# Variations on a minibinder against a Streptomyces ATP-binding protein

The starting design was a 94-residue minibinder that laid a strand along one of its target's strands and rested a helix against a neighbouring helix. The target was an ATP-binding protein from Streptomyces jumonjinensis. The structures and the effects of every mutation were computed, not measured.

Target sequence: MHDRTSDQGDAAVDSEQLGAMTLYPVAESVPLARRWFRKLITRHQPECSLDDCLLMLSELVTNAVSYAEAEEEWRVRVDWRREERSLHVRVHSPGHPASVRMLHAAGGDEHGRGLWLVDALSDSWAVDRSEHGGTVVSFVLDKAWPE

Starting design: MSKEVEIPYKMLDKIMDLYDKALEKAMEKNKEGAKEIKSKKFSIYPQLVITDDGKFKLEVKPDAKGKKLSEEDEKIANKIANEIIEIIKKELKQ

Structure prediction before any mutation:
Amino acid sequence: MHDRTSDQGDAAVDSEQLGAMTLYPVAESVPLARRWFRKLITRHQPECSLDDCLLMLSELVTNAVSYAEAEEEWRVRVDWRREERSLHVRVHSPGHPASVRMLHAAGGDEHGRGLWLVDALSDSWAVDRSEHGGTVVSFVLDKAWPE
Amino acid sequence: MSKEVEIPYKMLDKIMDLYDKALEKAMEKNKEGAKEIKSKKFSIYPQLVITDDGKFKLEVKPDAKGKKLSEEDEKIANKIANEIIEIIKKELKQ
């Protein structure tokens, strides 16, 4: 029963940041991001497919590194949160959300293939403006934890 | 400023074990803060930072769970985060 209609603030109380990474935009950061995310997330015992999560993360970090290579001072940022039962993973990169969505809509090129994977494996995903400047791509696994 | 510690390359595989032990010790020394974390009033999380010179750093940061921490809760969270970092520094002999 969703009897929280009088207090939408309680949904924010159920939100918890579980970890973050700031990575230099080089190819070596992709396997490092996978390794660290695995270590940082398994402590929280998610029940979702960690293999799927790592695959999506790898594709998004790969894309972010590619976008950041032309931006000398840029850093690839990753963060992940638990919201009730859901795992939310966010990958930040330079560029504009419209450009990222355009590459996905064009389909099939090397920069757009990762978003097809995220679309196929996640419960939902989005491309938005990042609070760090540029773009954030996020994906959600709805049933990462029991209630 | 001391909410971070450099991670030697050889310790990358072990640093999260050290973090977990340090968190346990820090909570034992800070029972008021431990109560606040157990009640989920706020949380503390690790952040990996790779610097421009290729070094690895671990930061420990508070999370207000989507809200702004009170000044008192922020002090408690920062105290625990600093304690975690100091314990890890001692284990790494820094």

In the binder's second strand, Pro46, Leu48 and Ile50 made backbone hydrogen bonds with the target's Ala20 and Thr22. On the helical side, the binder's Ile7, Leu12, Ile15 and Met16 gathered around the target's Trp36. The binder's Asp13, Asp20, Asp52 and Asp63 formed salt bridges with the target's Arg35, Arg43, Arg75 and Arg81, respectively.

## Tryptophan in place of Tyr19

Checked in silico, tryptophan in place of Tyr19 looked like a downgrade. From the binder's first helix, the tyrosine had lain against the target's Arg43, whereas the tryptophan only grazed it. The binder's Pro46 also lost contact with the target's Leu40, suggesting that the larger ring disturbed nearby packing.

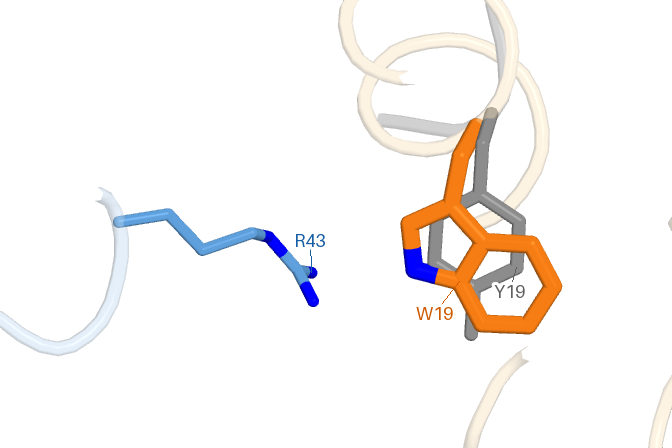
Tryptophan in place of Tyr19 beside the target's Arg43, with the old side chain gray, the new one orange and target residues blue. The close-ups each come from a single predicted structure, whose polar contacts are dashed; the discussion ignores those that don't recur across predictions.

## Tyrosine in place of Leu48

The bottom line on tyrosine in place of Leu48 was much poorer predicted binding. This second-strand residue kept its backbone bonds to the target's Ala20 and Thr22, but its side chain left Met21 and Trp36 for Leu40. A long ring with a polar tip probably suited this hydrophobic spot poorly.

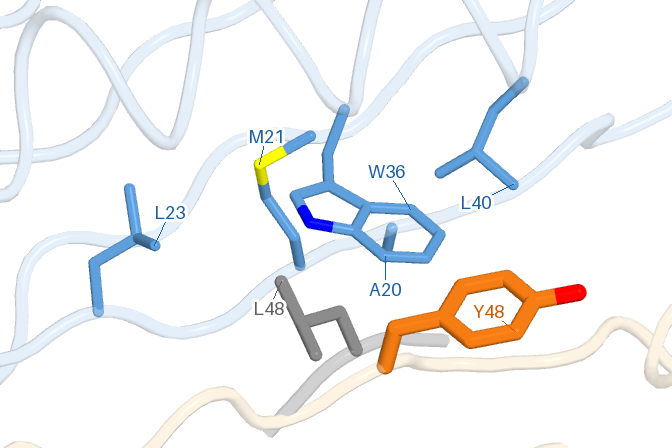
Tyrosine in place of Leu48, with the target's Ala20, Met21, Leu23, Trp36 and Leu40.

## Glutamine in place of Tyr19

As a variant of the starting design, glutamine in place of Tyr19 was predicted to be a far weaker binder. It could not be placed reliably on the target. Glutamine lacks the broad face that tyrosine had offered the target's Arg43, so both ring character and size seemed to matter here.

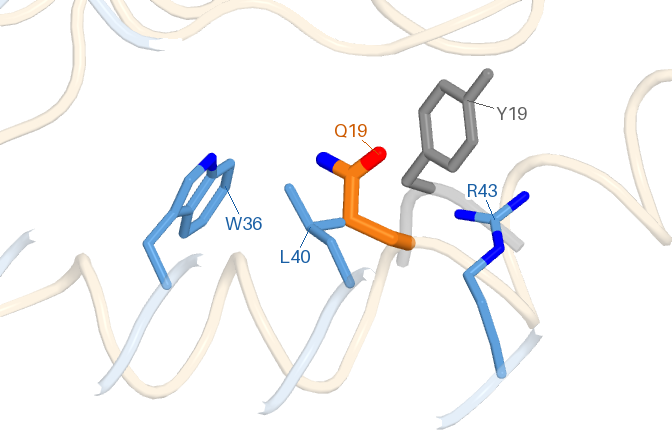
Glutamine in place of Tyr19, with the target's Trp36, Leu40 and Arg43.

## Aspartate in place of Tyr45, valine in place of Phe56

For predicted binding, aspartate in place of Tyr45 with valine in place of Phe56 was severely detrimental. The second-strand tyrosine had covered the target's Gln17 and Gly19, and the third-strand phenylalanine had touched its Leu32. No dependable binding arrangement emerged, and the loss of either ring could have been responsible.

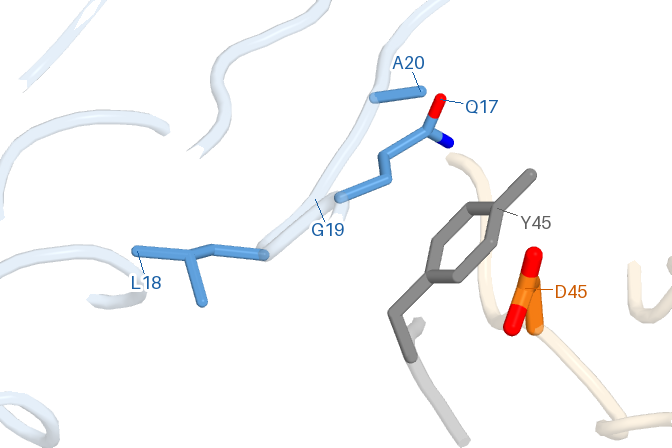
Aspartate in place of Tyr45, with the target's Gln17, Leu18, Gly19 and Ala20.

## Histidine in place of Pro46

In silico, histidine in place of Pro46 looked like a major downgrade. The proline had bonded through its backbone to the target's Ala20 while its ring met Leu40. The variant's position on the target was uncertain, perhaps because a polar imidazole fitted badly against that leucine.

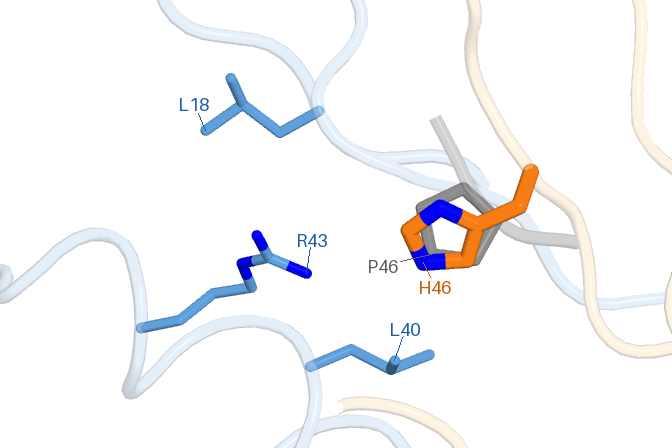
Histidine in place of Pro46, with the target's Leu18, Leu40 and Arg43.

## Phenylalanine in place of Leu48, leucine in place of Lys65

The net result of phenylalanine in place of Leu48 and leucine in place of Lys65 was essentially unchanged predicted binding. Phe48 kept the strand pairing and the contact with the target's Trp36, trading Met21 for Leu40. In a binder loop, Leu65 settled against the target's Glu16, which the lysine had only brushed. A ring without a hydroxyl may have been tolerable at position 48, or the mutations may have offset each other. The starting design was retained.

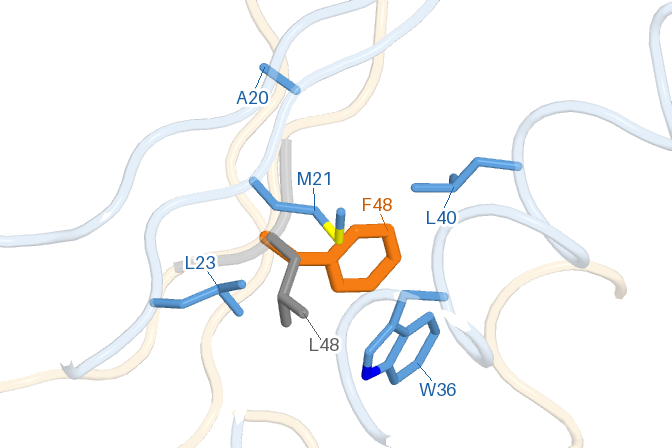
Phenylalanine in place of Leu48, with the target's Ala20, Met21, Leu23, Trp36 and Leu40.

## Arginine in place of Tyr45, phenylalanine in place of Lys67

The variant with arginine in place of Tyr45 and phenylalanine in place of Lys67 was modelled as a much weaker binder. It found no convincing seat on the target. Lys67, in a loop, had made no consistent target contact, so suspicion fell mainly on losing the tyrosine over the target's Gln17 and Gly19.

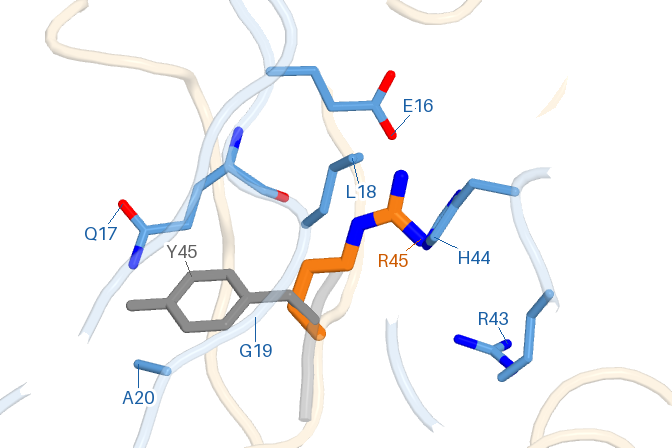
Arginine in place of Tyr45, laid onto the earlier design's pose, with the target's Glu16 through Ala20, Arg43 and His44.

## Histidine in place of Gln47

For predicted binding, histidine in place of Gln47 was beneficial. The second-strand glutamine had touched the target's Ala20; histidine kept that contact, reached Met21 and hydrogen-bonded to Thr22. A flat ring with polar nitrogens plausibly suited a surface offering both carbon and a hydroxyl. This became the best design so far, and His47 was carried forward.

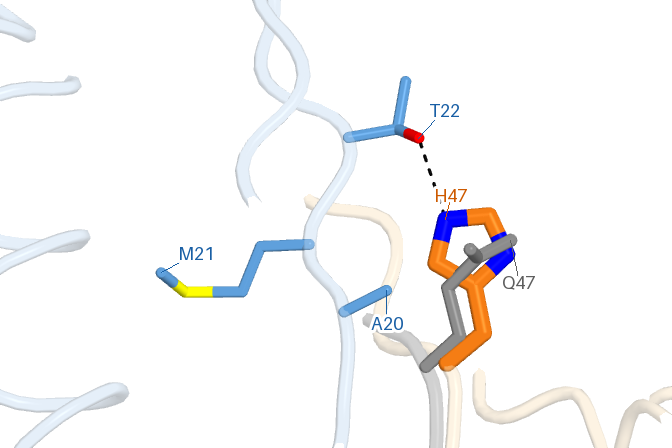
Histidine in place of Gln47, with the target's Ala20, Met21 and Thr22.

## Asparagine in place of Tyr45, tyrosine in place of Leu48

Checked computationally, asparagine in place of Tyr45 with tyrosine in place of Leu48 looked like a steep downgrade. Tyr45 had spanned the target's Gln17, Leu18 and Gly19, and Leu48 had met its Trp36. The variant had no trustworthy placement. Since Tyr48 had already been damaging alone, this said little about the asparagine.

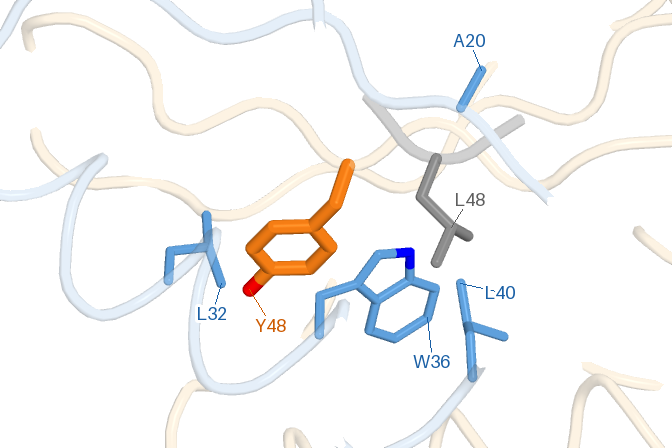
Tyrosine in place of Leu48, with the target's Ala20, Leu32, Trp36 and Leu40.

## Proline in place of Leu48, leucine in place of Val49

The upshot of proline in place of Leu48 and leucine in place of Val49 was far poorer predicted binding. Leu48 had paired with the target's Ala20 and Thr22, Val49 had rested on Thr22, and the variant's docking was unresolved. Proline has no amide hydrogen to donate, so broken strand pairing was the likeliest cause, although Leu49 was not tested separately.

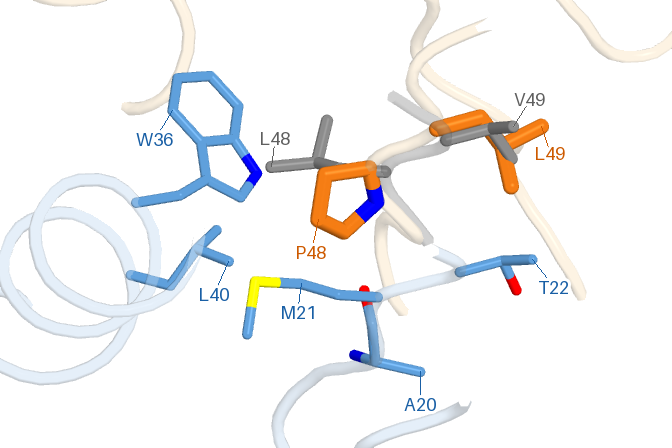
Proline in place of Leu48 and leucine in place of Val49, laid onto the earlier design's pose, with the target's Ala20, Met21, Thr22, Trp36 and Leu40.

## Tyrosine in place of Ser43, glycine in place of Lys65

Relative to the best design so far, tyrosine in place of Ser43 with glycine in place of Lys65 gave a stronger predicted binder. In the second strand, Tyr43 touched the target's Glu16, as the serine had. Gly65, like the lysine, only skimmed the target's Ser15 and Arg81. The contacts explained little, though a broader side chain at position 43 or one less positive charge near Arg81 might have helped. Both mutations were kept.

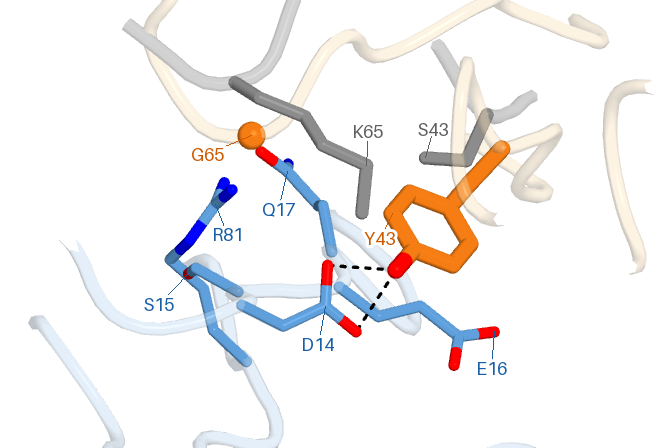
Tyrosine in place of Ser43 and glycine in place of Lys65, with the target's Asp14 through Gln17 and Arg81.

## Tyrosine in place of Leu23, alanine in place of Gly65

For modelled binding, tyrosine in place of the binder's Leu23 with alanine in place of Gly65 was strongly detrimental. Position 23, in the first helix, still only grazed the target's Arg43, and position 65 remained marginal near Ser15 and Arg81. Elsewhere, the binder's Asp13, Tyr19 and Phe56 lost their packing against the target's Lys39, Arg43 and Leu32, respectively. That suggested a wider disturbance, not attributable to either mutation alone.

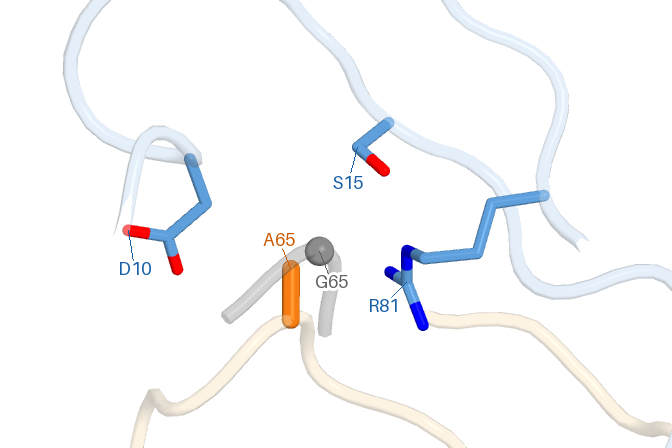
Alanine in place of Gly65, with the target's Asp10, Ser15 and Arg81.

## Glutamate in place of Asp13

In silico, glutamate in place of Asp13 looked like a downgrade. From the first helix, the aspartate had formed salt bridges with the target's Arg35 and Lys39 and nestled against the lysine. Glutamate retained only the bridge to Lys39. The charge was the same, but the extra methylene apparently put it out of position to serve both partners.

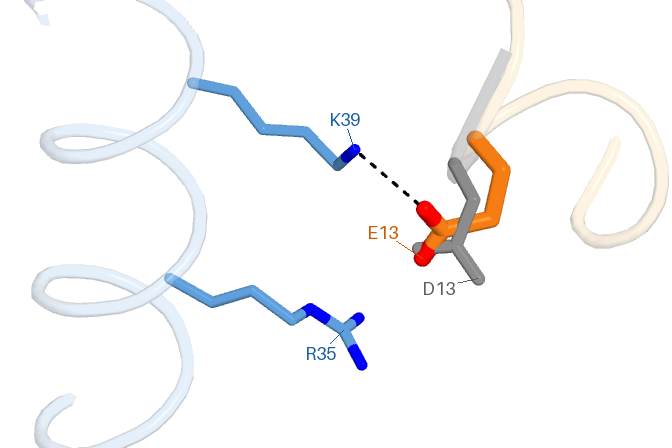
Glutamate in place of Asp13, with the target's Arg35 and Lys39.

## Isoleucine in place of Asp20, phenylalanine in place of Leu48

The bottom line on isoleucine in place of Asp20 and phenylalanine in place of Leu48 was much poorer predicted binding. No reliable complex was obtained. Isoleucine could not make the first-helix aspartate's salt bridge to the target's Arg43. That loss was the stronger suspect, since Phe48, beside the target's Trp36, had been tolerated earlier, albeit in another background.

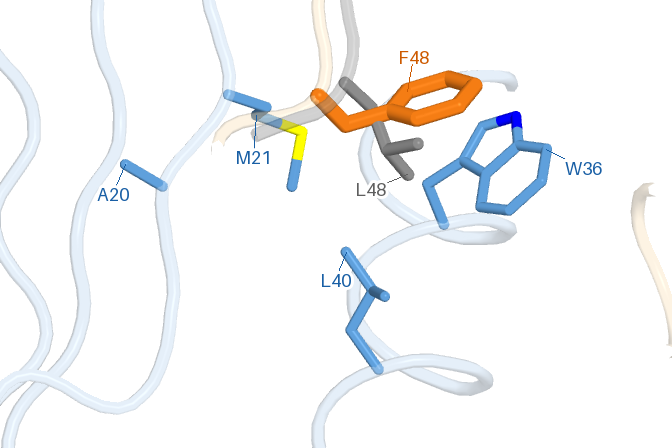
Phenylalanine in place of Leu48, with the target's Ala20, Met21, Trp36 and Leu40.

## Leucine in place of Tyr43, proline in place of Tyr45

The variant with leucine in place of Tyr43 and proline in place of Tyr45 was predicted to bind far more weakly than the best design so far. The tyrosines had covered the target's strand from Glu16 to Gly19, and without them the binder's placement was indeterminate. Lost aromatic surface and a proline distorting the strand were both plausible causes.

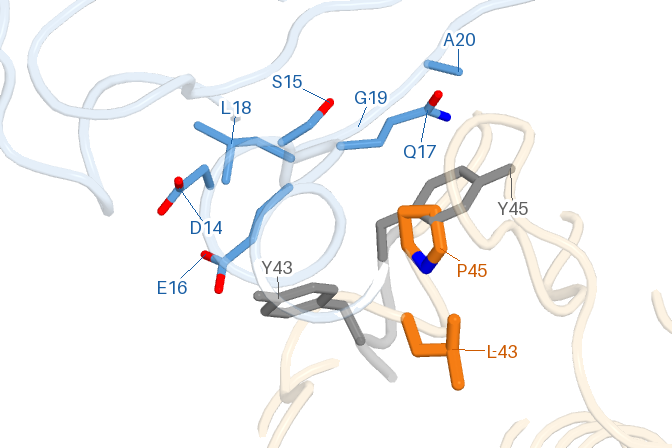
Leucine in place of Tyr43 and proline in place of Tyr45, with the target's Asp14 through Ala20.

## Leucine in place of Pro46, alanine in place of Ile50

For predicted binding, leucine in place of Pro46 with alanine in place of Ile50 was beneficial. Both second-strand positions kept their backbone bonds. Leu46 met the target's Leu40, a nonpolar match that histidine had not offered, while Ala50 kept the target's Leu23 and exchanged Leu32 for Tyr24.

The surroundings rearranged too. The binder's Tyr9 reached the target's Leu32 and Trp36, and its Leu12 reached Lys39. Lost were the bridge from the binder's Asp13 to Arg35 and the contacts of its Ile15 with Trp36 and Phe56 with Leu32. The strand may have seated more comfortably, but neither mutation could be credited alone. Both were carried forward.

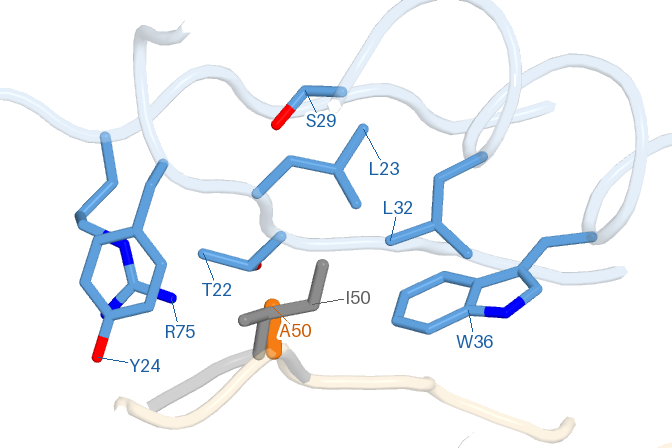
Alanine in place of Ile50, with the target's Thr22, Leu23, Tyr24, Ser29, Leu32, Trp36 and Arg75.

## Proline in place of Met16, arginine in place of Lys40

Checked in silico, proline in place of Met16 with arginine in place of Lys40 looked like an upgrade. In the first helix, Pro16 kept the methionine's contacts with the target's Lys39 and Leu40 and added Trp36. The loop lysine had lacked a steady partner, but Arg40 lay against the target's Ala12, Glu16 and Arg82. It made a backbone bond with Val13 and a salt bridge with Glu16, despite Arg82's nearby positive charge.

The binder shifted on the target, recovering the Asp13 bridge to Arg35 and the Ile15 contact with Trp36. Its Leu12 exchanged packing against Trp36 for a backbone hydrogen bond to it, and its Tyr9 contacts disappeared. The new loop anchor, a helix reshaped by proline, or both could have explained the gain. Both mutations were kept.

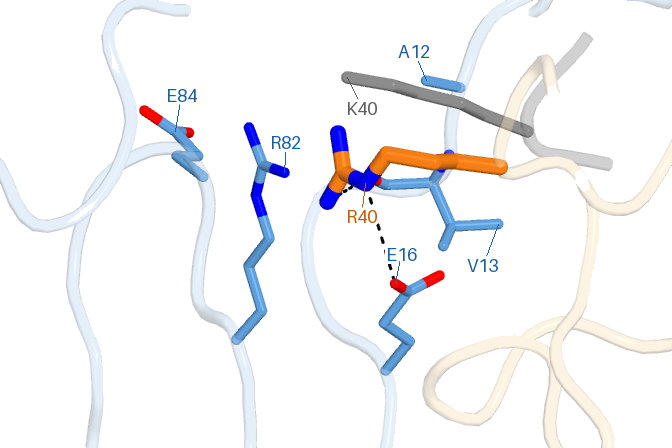
Arginine in place of Lys40, with the old binder laid onto the new pose, beside the target's Ala12, Val13, Glu16, Arg82 and Glu84.

## Tyrosine in place of Leu48, asparagine in place of Ala50

The net result of tyrosine in place of Leu48 and asparagine in place of Ala50 was far poorer predicted binding. Both kept their backbone bonds and neighbours, and Tyr48 added the target's Leu23. The binder's helix gained some packing through Leu12 and Asp13, but lost Leu12's hydrogen bond to the target's Trp36, Asp17's bridge to Lys39 and Tyr19's contact with Leu40. Bulkier, more polar strand residues may have nudged the helix out of position, consistent with Tyr48's earlier showing.

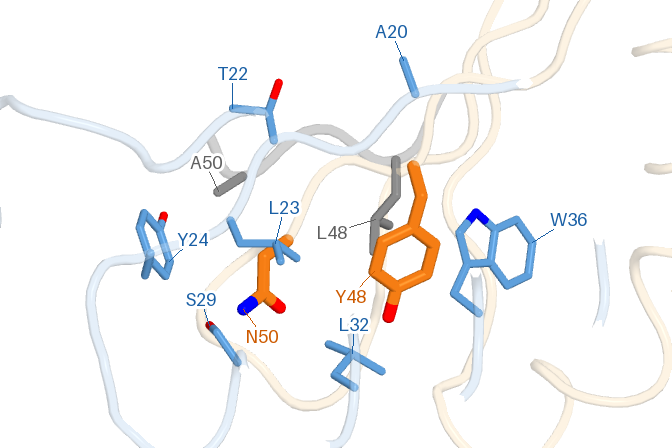
Tyrosine in place of Leu48 and asparagine in place of Ala50, with the target's Ala20, Thr22, Leu23, Tyr24, Ser29, Leu32 and Trp36.

## The final design

The best design overall carried Pro16, Arg40, Tyr43, Leu46, His47, Ala50 and Gly65. It was predicted to bind far better than the starting design, with a confidently modelled interface.

Final design: MSKEVEIPYKMLDKIPDLYDKALEKAMEKNKEGAKEIKSRKFYIYLHLVATDDGKFKLEVKPDAGGKKLSEEDEKIANKIANEIIEIIKKELKQ

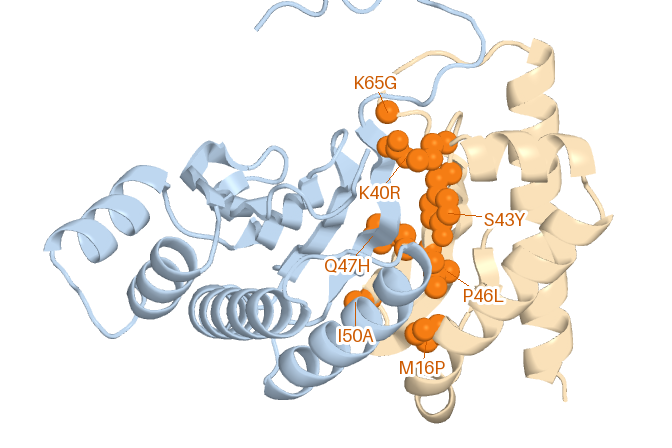
The whole final complex, with the target pale blue, the binder pale orange and side chains that differ from the start as orange spheres.

## What this target wants from a binder

The predictions favored a strand paired with the target's Ala20 and Thr22 through binder positions 46, 48 and 50, with nonpolar side chains facing the patch around the target's Leu23, Leu32, Trp36 and Leu40. Leucine, leucine and alanine served best. Between them, histidine at 47 was the only improvement isolated to one mutation. Tyrosine was favored at 19, against the target's helix, and at 45, over its strand, although every replacement of Tyr45 came with another mutation.

Around that core, the predictions favored acidic residues facing the target's basic ones, notably aspartate at 13 for Arg35 and at 20 for Arg43. Arg40, reaching the target's Glu16, was favored together with Pro16, and Tyr43 together with Gly65.

They argued against tyrosine or proline at 48, histidine at 46, tryptophan or glutamine at 19, lengthening Asp13 to glutamate, and giving up the ring at 45.